Mutating a nanobody against a Spirosoma YCII-related protein

The target is a YCII-related domain-containing protein from Spirosoma.

Target sequence: MQYIIHAYDHTDPDALDRRMAARPAHFTYVSQLKEKGQFLLGGALLDPAGKMIGSMLMLNMETEDQLNEYLKNDPYIVQGVWDTIDVKPFRQANV

Starting nanobody, numbered sequentially along the chain: EVQLVESGGGLVQAGGSLRLSCVASGIDLDGDEMAWYRQPPGNERDWVATIELGDPIIADSVKGRFTVSRDNAKNTLYLQMNSLEPEDTATYYCWDFEPLIWGQGTLVTVSS

The predicted pose of the binder on its target:
Amino acid sequence: MQYIIHAYDHTDPDALDRRMAARPAHFTYVSQLKEKGQFLLGGALLDPAGKMIGSMLMLNMETEDQLNEYLKNDPYIVQGVWDTIDVKPFRQANV
Amino acid sequence: EVQLVESGGGLVQAGGSLRLSCVASGIDLDGDEMAWYRQPPGNERDWVATIELGDPIIADSVKGRFTVSRDNAKNTLYLQMNSLEPEDTATYYCWDFEPLIWGQGTLVTVSS
Repeated sequence: MQYIIHAYDHTDPDALDRRMAARPAHFTYVSQLKEKGQFLLGGALLDPAGKMIGSMLMLNMETEDQLNEYLKNDPYIVQGVWDTIDVKPFRQANV
Repeated sequence: EVQLVESGGGLVQAGGSLRLSCVASGIDLDGDEMAWYRQPPGNERDWVATIELGDPIIADSVKGRFTVSRDNAKNTLYLQMNSLEPEDTATYYCWDFEPLIWGQGTLVTVSS
């Protein structure tokens, strides 16, 4: 099952520092998921001035347990980068 | 082989300046996201500064004292550190986004 994640960072003055501190670990973790076929696409959500304010990810999880493991271990979750996390089942258009 | 090699660390008196260099080999740095991180003795690695296509982003703790720049012709990232304080003592690491790679670090010691 594919899932799409929209996550938004906290809005306090230190929010960007927390993202940047966690960013190398997040990319290492996501690269491991990519090797397992569990990460398809992702990137930073930007405000109109180009500042990073959140993330979008498209995941491919065979089981709900794999999704739950992701939600426990992403460095952006563990290190408190993301405030809100929206997860939806997703079907990519064939175009 | 892709490598990042930091240099320019050393012992400096408080109030002094140092310029760190990170030379990349096996990759073209033009347009890539690069950053400086530092690890104080016995502590976790902290973010210092990031450069990409736009203006550099500097951590609030060093804003006004540190600047980051890149020389694409020399494939080198720089960190200019001014008005150094004992709290700036750390191993400084260069990091590259693509490929995901760290340098081995250069030690900066600031004495009072």

Every structure and binding effect here, however plausible, is a computed prediction rather than a measurement.

The binder's Gly31, in CDR1, has no stable contact with the target. How does G31P look for binding? Prediction: promising, as binding improves. Proline makes no stable contact either, but may stiffen the loop, and an unfavourable approach between the binder's Asp60 and the target's Asp17 disappears. This design becomes the incumbent.

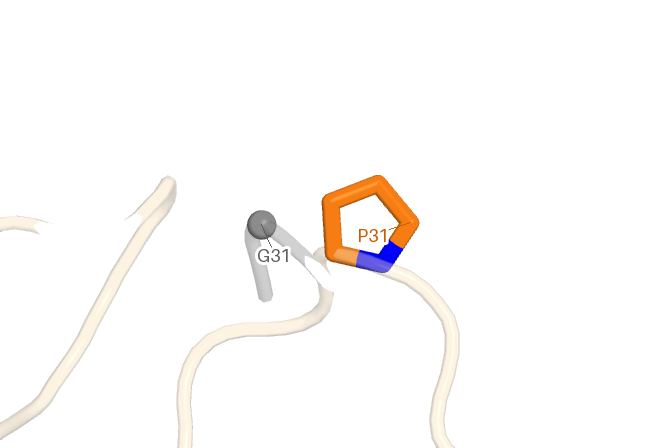
G31P, with no target residue near enough to draw; close-ups show old side chains in gray, new ones in orange and target residues in blue. Dashes in these pictures mark polar contacts in a single prediction; only those that persist from model to model count as bonds in the text.

Ala59 in CDR2 grazes the target's Asp17, while Leu100 in CDR3 rests on its Phe27. Relative to the incumbent, does A59M with L100G bind more tightly or more loosely? Prediction: much more loosely. Met59 still only grazes Asp17, and Gly100 loses hold of the target. The lost hydrophobic packing is a likely cause, though either mutation could contribute.

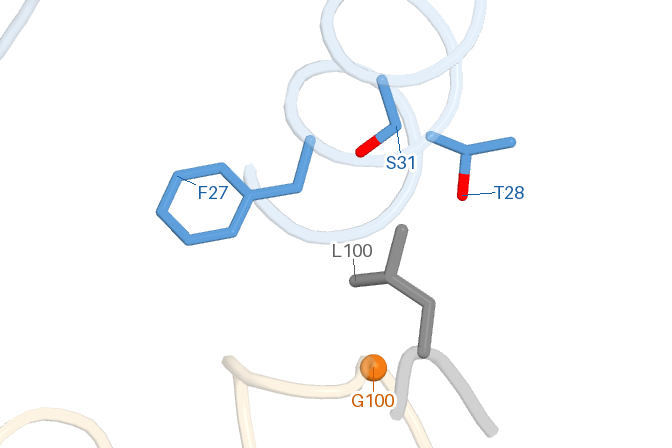
L100G beside the target's Phe27, Thr28 and Ser31.

What's the verdict on L100A alone, shortening the side chain that meets the target's Phe27? Prediction: unfavourable, with weaker binding. Alanine still reaches Phe27 and the binder's Phe97 picks up the target's Arg23, but Trp95 in CDR3 leaves Phe27. A methyl group probably covers too little of the ring.

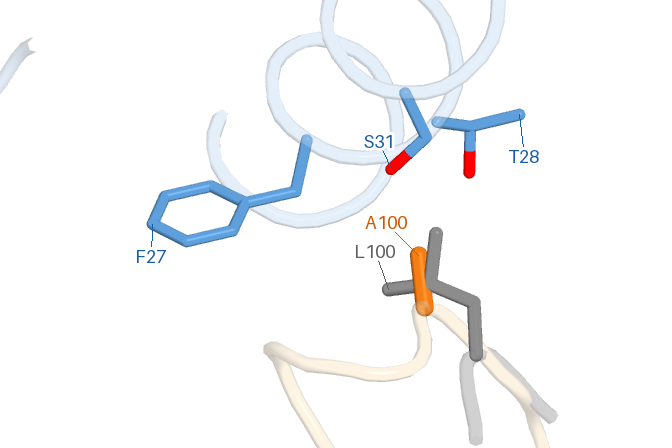
L100A with the target's Phe27, Thr28 and Ser31.

Glu52 in CDR2 lightly touches the target's Arg23 and Met52. How does E52Q look alongside L100F, at the Phe27 contact? Prediction: poor; binding deteriorates. Gln52 brushes only Met52, and Phe100 lies against the target's Pro24 instead of Phe27. Either the lost charge near arginine or the relocated packing could be responsible.

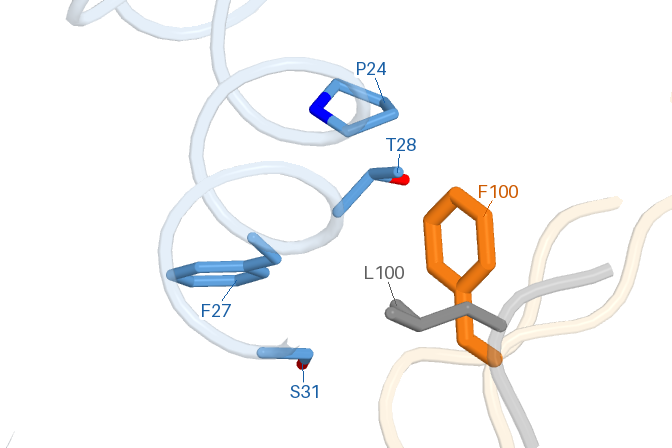
L100F near the target's Pro24, Phe27, Thr28 and Ser31.

Phe97 in CDR3 also leans on the target's Phe27. Is the F97Y variant a tighter or a looser binder? Prediction: neither; affinity roughly matches the incumbent's. Tyrosine keeps the contact, and its hydroxyl apparently adds little.

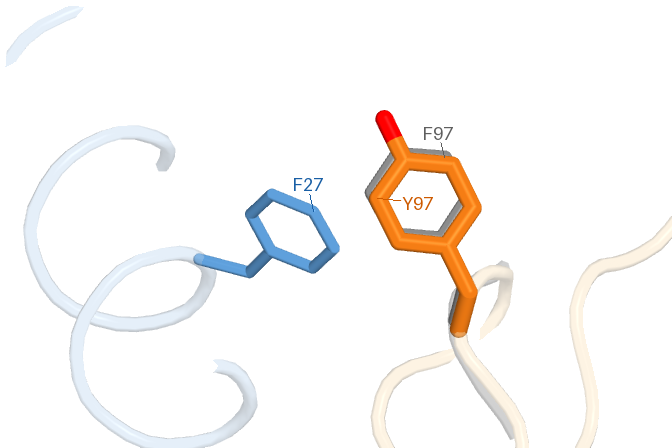
F97Y next to the target's Phe27.

What's the verdict on A59H, where the binder's alanine just reaches the target's Asp17? Prediction: unfavourable, with weaker binding. Histidine lies against Asp17 and hydrogen-bonds to it, so the contacts don't explain the loss. A new hydrogen bond need not repay the cost of displacing water.

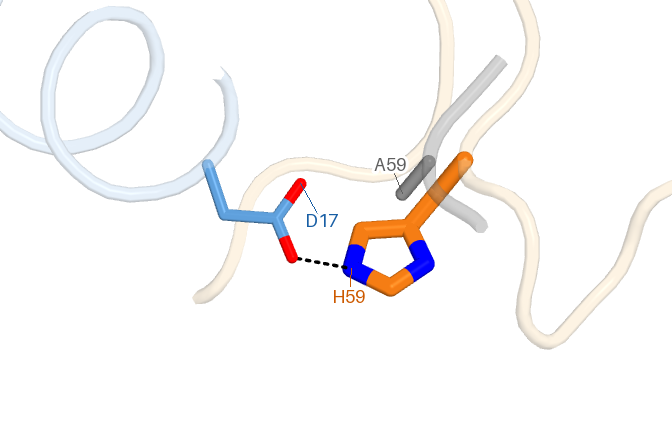
A59H and the target's Asp17.

In CDR2, Thr50 sits against the target's Met20 and Ile57 skims its Leu16. How does T50V with I57V look? Prediction: very poor; binding deteriorates sharply. Both valines keep those contacts, and the binder's framework Trp47 even adds packing with Leu16 and a hydrogen bond to the target's Asp17. Threonine's hydroxyl or isoleucine's extra carbon may matter in ways the contacts miss.

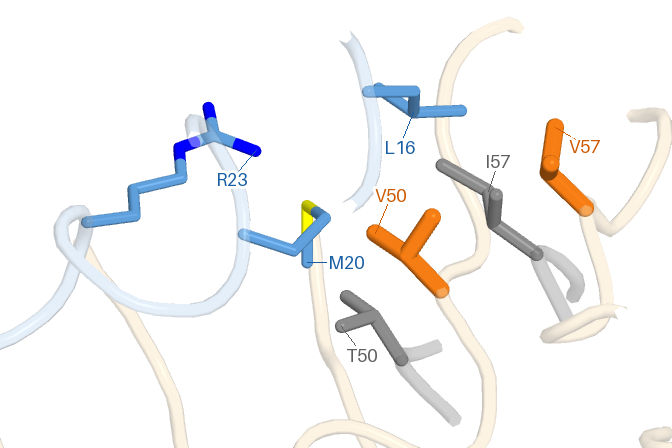
T50V and I57V among the target's Leu16, Met20 and Arg23.

Do T50K and L100I, replacing residues that meet the target's Met20 and Phe27 respectively, give a tighter or a looser binder? Prediction: far looser. The model finds no reliable way to seat this design. A long, charged lysine beside hydrophobic Met20 is the natural suspect, though it is not tested alone.

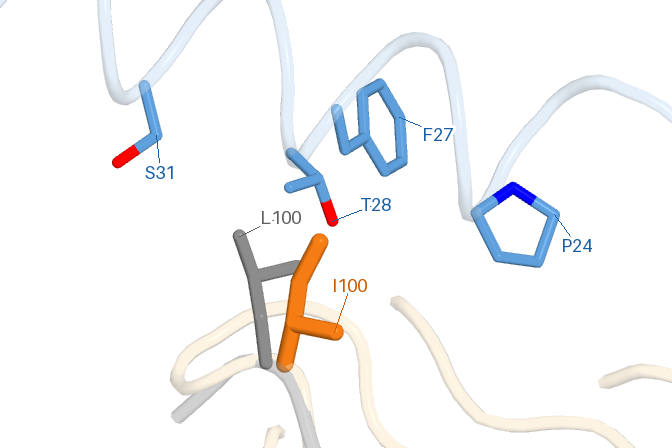
L100I overlaid on the incumbent's pose, near the target's Pro24, Phe27, Thr28 and Ser31.

What's the verdict on T50L by itself, again at the contact with the target's Met20? Prediction: unfavourable, with weaker binding. Leucine keeps that contact, and the binder's Trp47 hydrogen-bonds to the target's Asp17. Extra hydrophobicity does not help, which suggests that threonine's compact, partly polar side chain fits better.

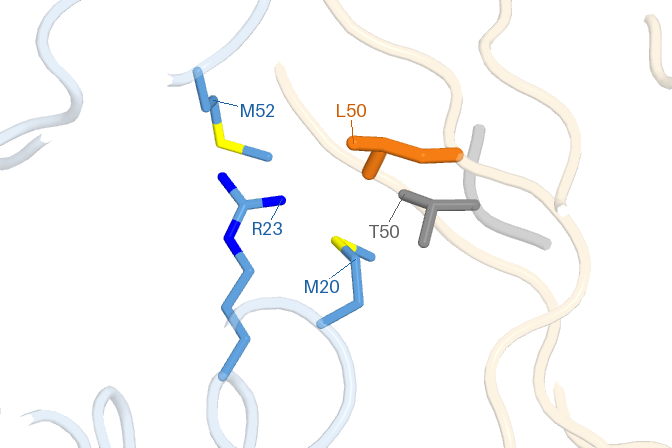
T50L with the target's Met20, Arg23 and Met52.

The binder's Ile57 brushes the target's Leu16, and Leu100 covers its Phe27. How does I57L with L100Y look? Prediction: poor; binding deteriorates. Leu57 loses its slight contact, while Tyr100 reaches both Phe27 and the target's Ser31. Altered shape at 57 or a rigid ring at 100 could be the cost.

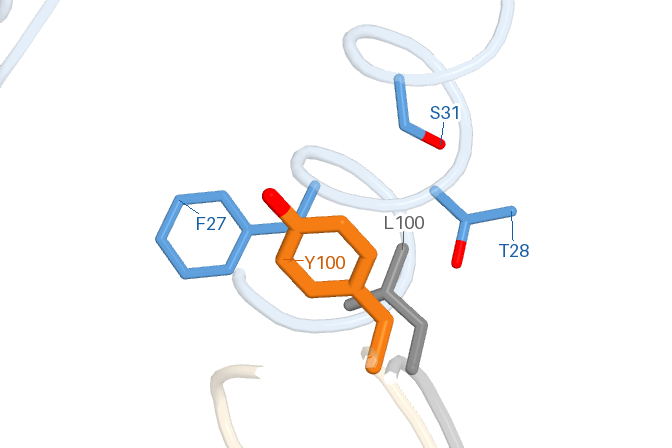
L100Y beside the target's Phe27, Thr28 and Ser31.

Glu33 in CDR1 lies along the target's Arg23 and forms a salt bridge with it, while Thr50 meets Met20. Is E33R with T50I tighter or looser? Prediction: much looser. Arg33 has no lasting contact, although Ile50 stays on Met20, Trp47 bonds to the target's Asp17 and Phe97 reaches Arg23. Trading attraction for a like charge probably hurts, and replacing Thr50 may add to it.

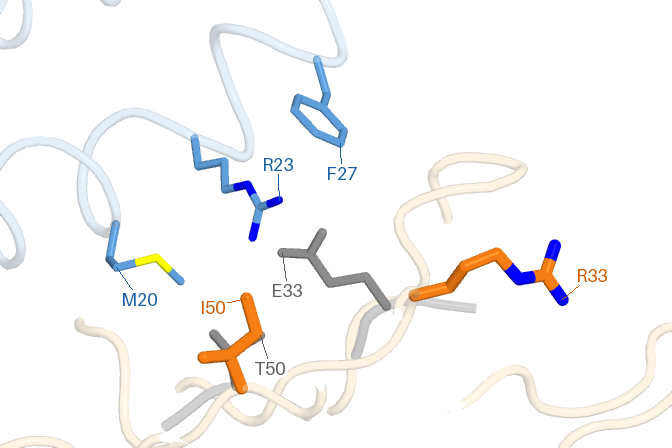
E33R and T50I near the target's Met20, Arg23 and Phe27.

What's the verdict on E52G with L100Y, changing the binder's light touch on Arg23 and Met52 and its packing against Phe27? Prediction: strongly unfavourable, with much weaker binding. No dependable binding arrangement emerges. Tyr100 was accommodated earlier, so suspicion falls on Gly52, which removes a charge and may loosen CDR2.

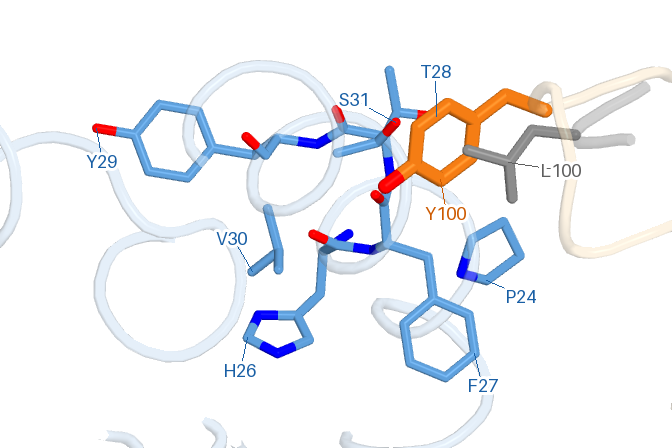
L100Y overlaid on the incumbent's pose, with target residues including Pro24, Phe27, Thr28 and Ser31.

How does E33W look, replacing the binder's salt-bridge partner for the target's Arg23? Prediction: poor; binding deteriorates. Tryptophan lies against both Arg23 and Phe27, but the broader packing apparently cannot make up for the missing charge pair.

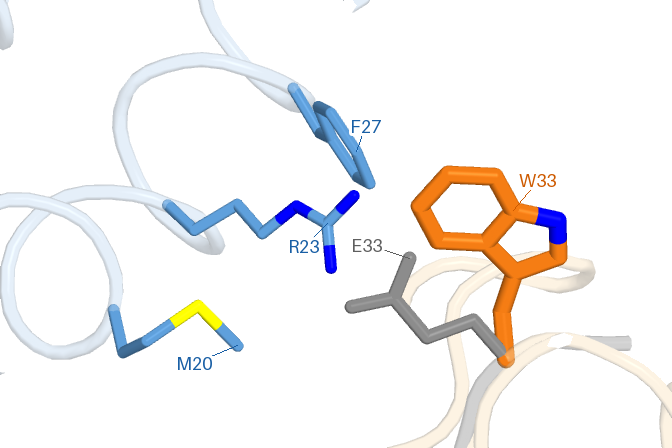
E33W with the target's Met20, Arg23 and Phe27.

The binder's Phe97 and Leu100 both press on the target's Phe27. Is F97Y with L100I tighter or looser? Prediction: neither; affinity stays about level. Both contacts survive. Since F97Y alone was neutral, isoleucine seems an adequate substitute for leucine, which further implicates lysine in the T50K design.

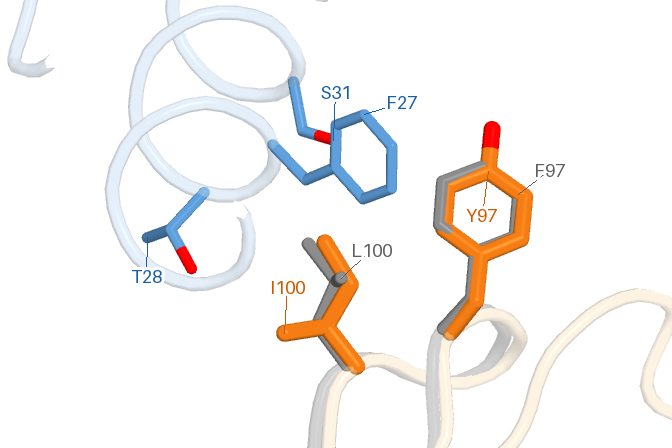
F97Y and L100I beside the target's Phe27, Thr28 and Ser31.

Leu29 in CDR1 has no stable target contact, whereas Leu100 touches Phe27. What's the verdict on L29S with L100M? Prediction: favourable, as binding improves. Ser29 stays out of contact, while Met100 spans the target's Phe27 and Ser31. The binder's Phe97 gains Arg23 and Trp95 leaves Phe27. Flexible methionine may follow this helix surface well, though L29S could share the credit. Both mutations join G31P in the new incumbent.

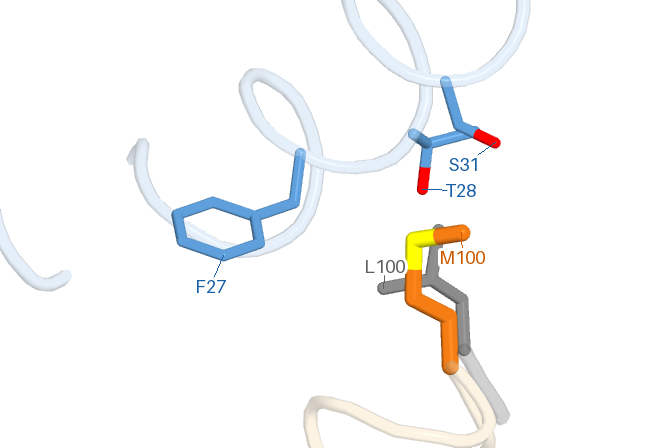
L100M with the target's Phe27, Thr28 and Ser31.

Met100 now covers the target's Phe27 and Ser31, and Thr50 its Met20. How does T50L with M100F look? Prediction: very poor; binding deteriorates markedly. The binder shifts, and Phe100 lands on the target's Thr28. Leu50 keeps Met20, Trp47 bonds to Asp17, and Trp95 gains Arg23 and Phe27. T50L was already costly alone, and phenylalanine's again missing Phe27 may compound it.

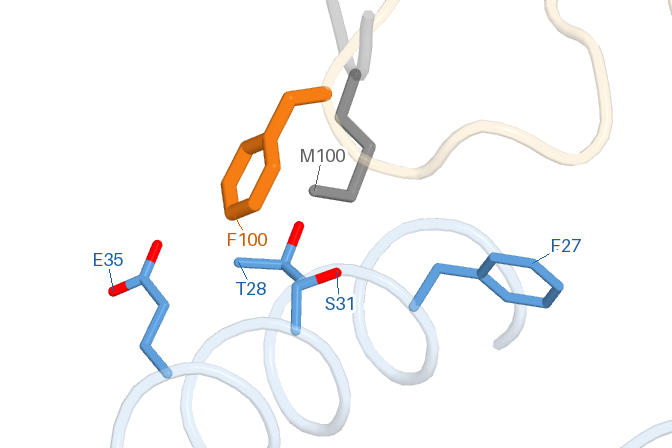
M100F near the target's Phe27, Thr28, Ser31 and Glu35.

Is I57K, at the binder's glancing contact with the target's Leu16, a tighter or a looser variant? Prediction: far looser. Lysine grazes the target's Gly50 instead, and the binder's Asp60 again approaches the like-charged Asp17. Trp95 regains Phe27, but Phe97 loses Arg23 and Met100 loses Ser31. These scattered changes suggest that isoleucine helps position the binder.

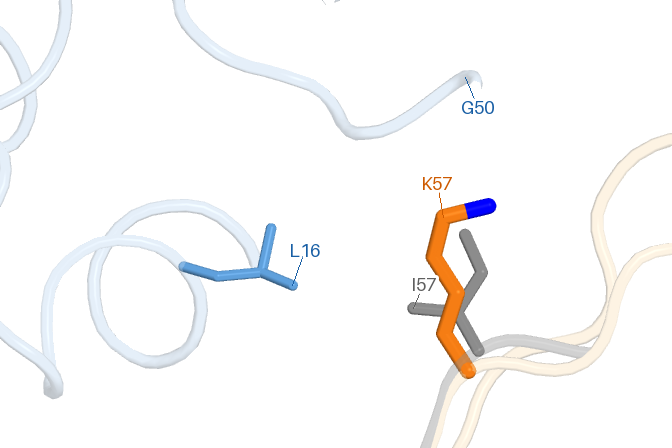
I57K with the target's Leu16 and Gly50.

In CDR3, Phe97 contacts the target's Arg23, Pro24 and Phe27, while Pro99 has no stable contact. What's the verdict on F97G with P99V? Prediction: favourable, as binding improves. Gly97 only skims Phe27 and Val99 remains out of contact, but the binder's Glu33 now packs along Arg23 and Trp95 returns to Phe27. Removing a ring and a proline may let these neighbours settle, though neither mutation is tested alone. Both are kept.

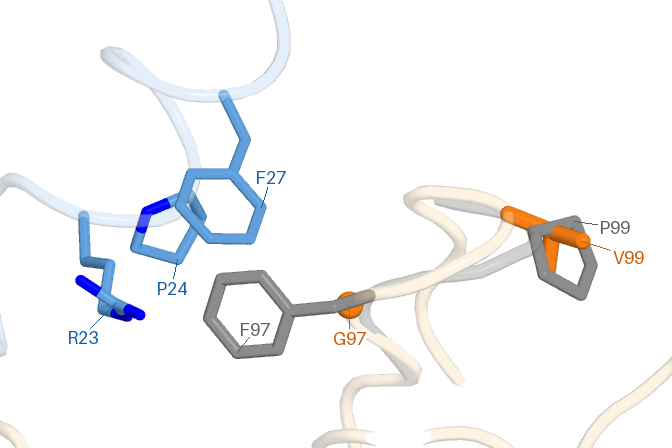
F97G and P99V near the target's Arg23, Pro24 and Phe27.

The best design overall carries L29S, G31P, F97G, P99V and L100M. It is predicted to bind far better than the starting nanobody, with a confidently modelled interface.

Final sequence: EVQLVESGGGLVQAGGSLRLSCVASGIDSDPDEMAWYRQPPGNERDWVATIELGDPIIADSVKGRFTVSRDNAKNTLYLQMNSLEPEDTATYYCWDGEVMIWGQGTLVTVSS

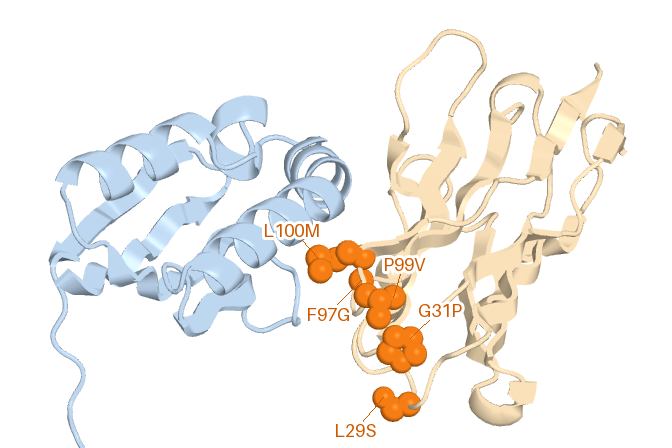
The final complex, with the target pale blue, the binder pale orange and side chains that differ from the start as orange spheres.

The predictions favour a binder that covers the target's helical surface from Leu16 to Ser31 and offers negative charge to Arg23, here through salt bridges from Glu33 and Glu52. They favour compact Thr50 against Met20, and a sizeable aliphatic side chain at 100, with methionine reaching Phe27 and Ser31. An aromatic set, never mutated here, carries the rest: Trp47 on Leu16, Asp17 and Met20; Tyr37, Trp95 and Trp102 around Pro24; and Trp95 also on Phe27. Tyr37 adds a hydrogen bond to Met20's backbone.

The predictions also favour keeping Ile57 and Ala59 despite their slight contacts, along with proline at 31, while position 97 can do without a ring, at least alongside Val99. They argue against removing the acids near Arg23, putting lysine at 50 or 57, making 50 more hydrophobic, or placing a tiny or aromatic residue at 100, though several of these were tried only in pairs. Extra contacts alone are no assurance of better predicted binding.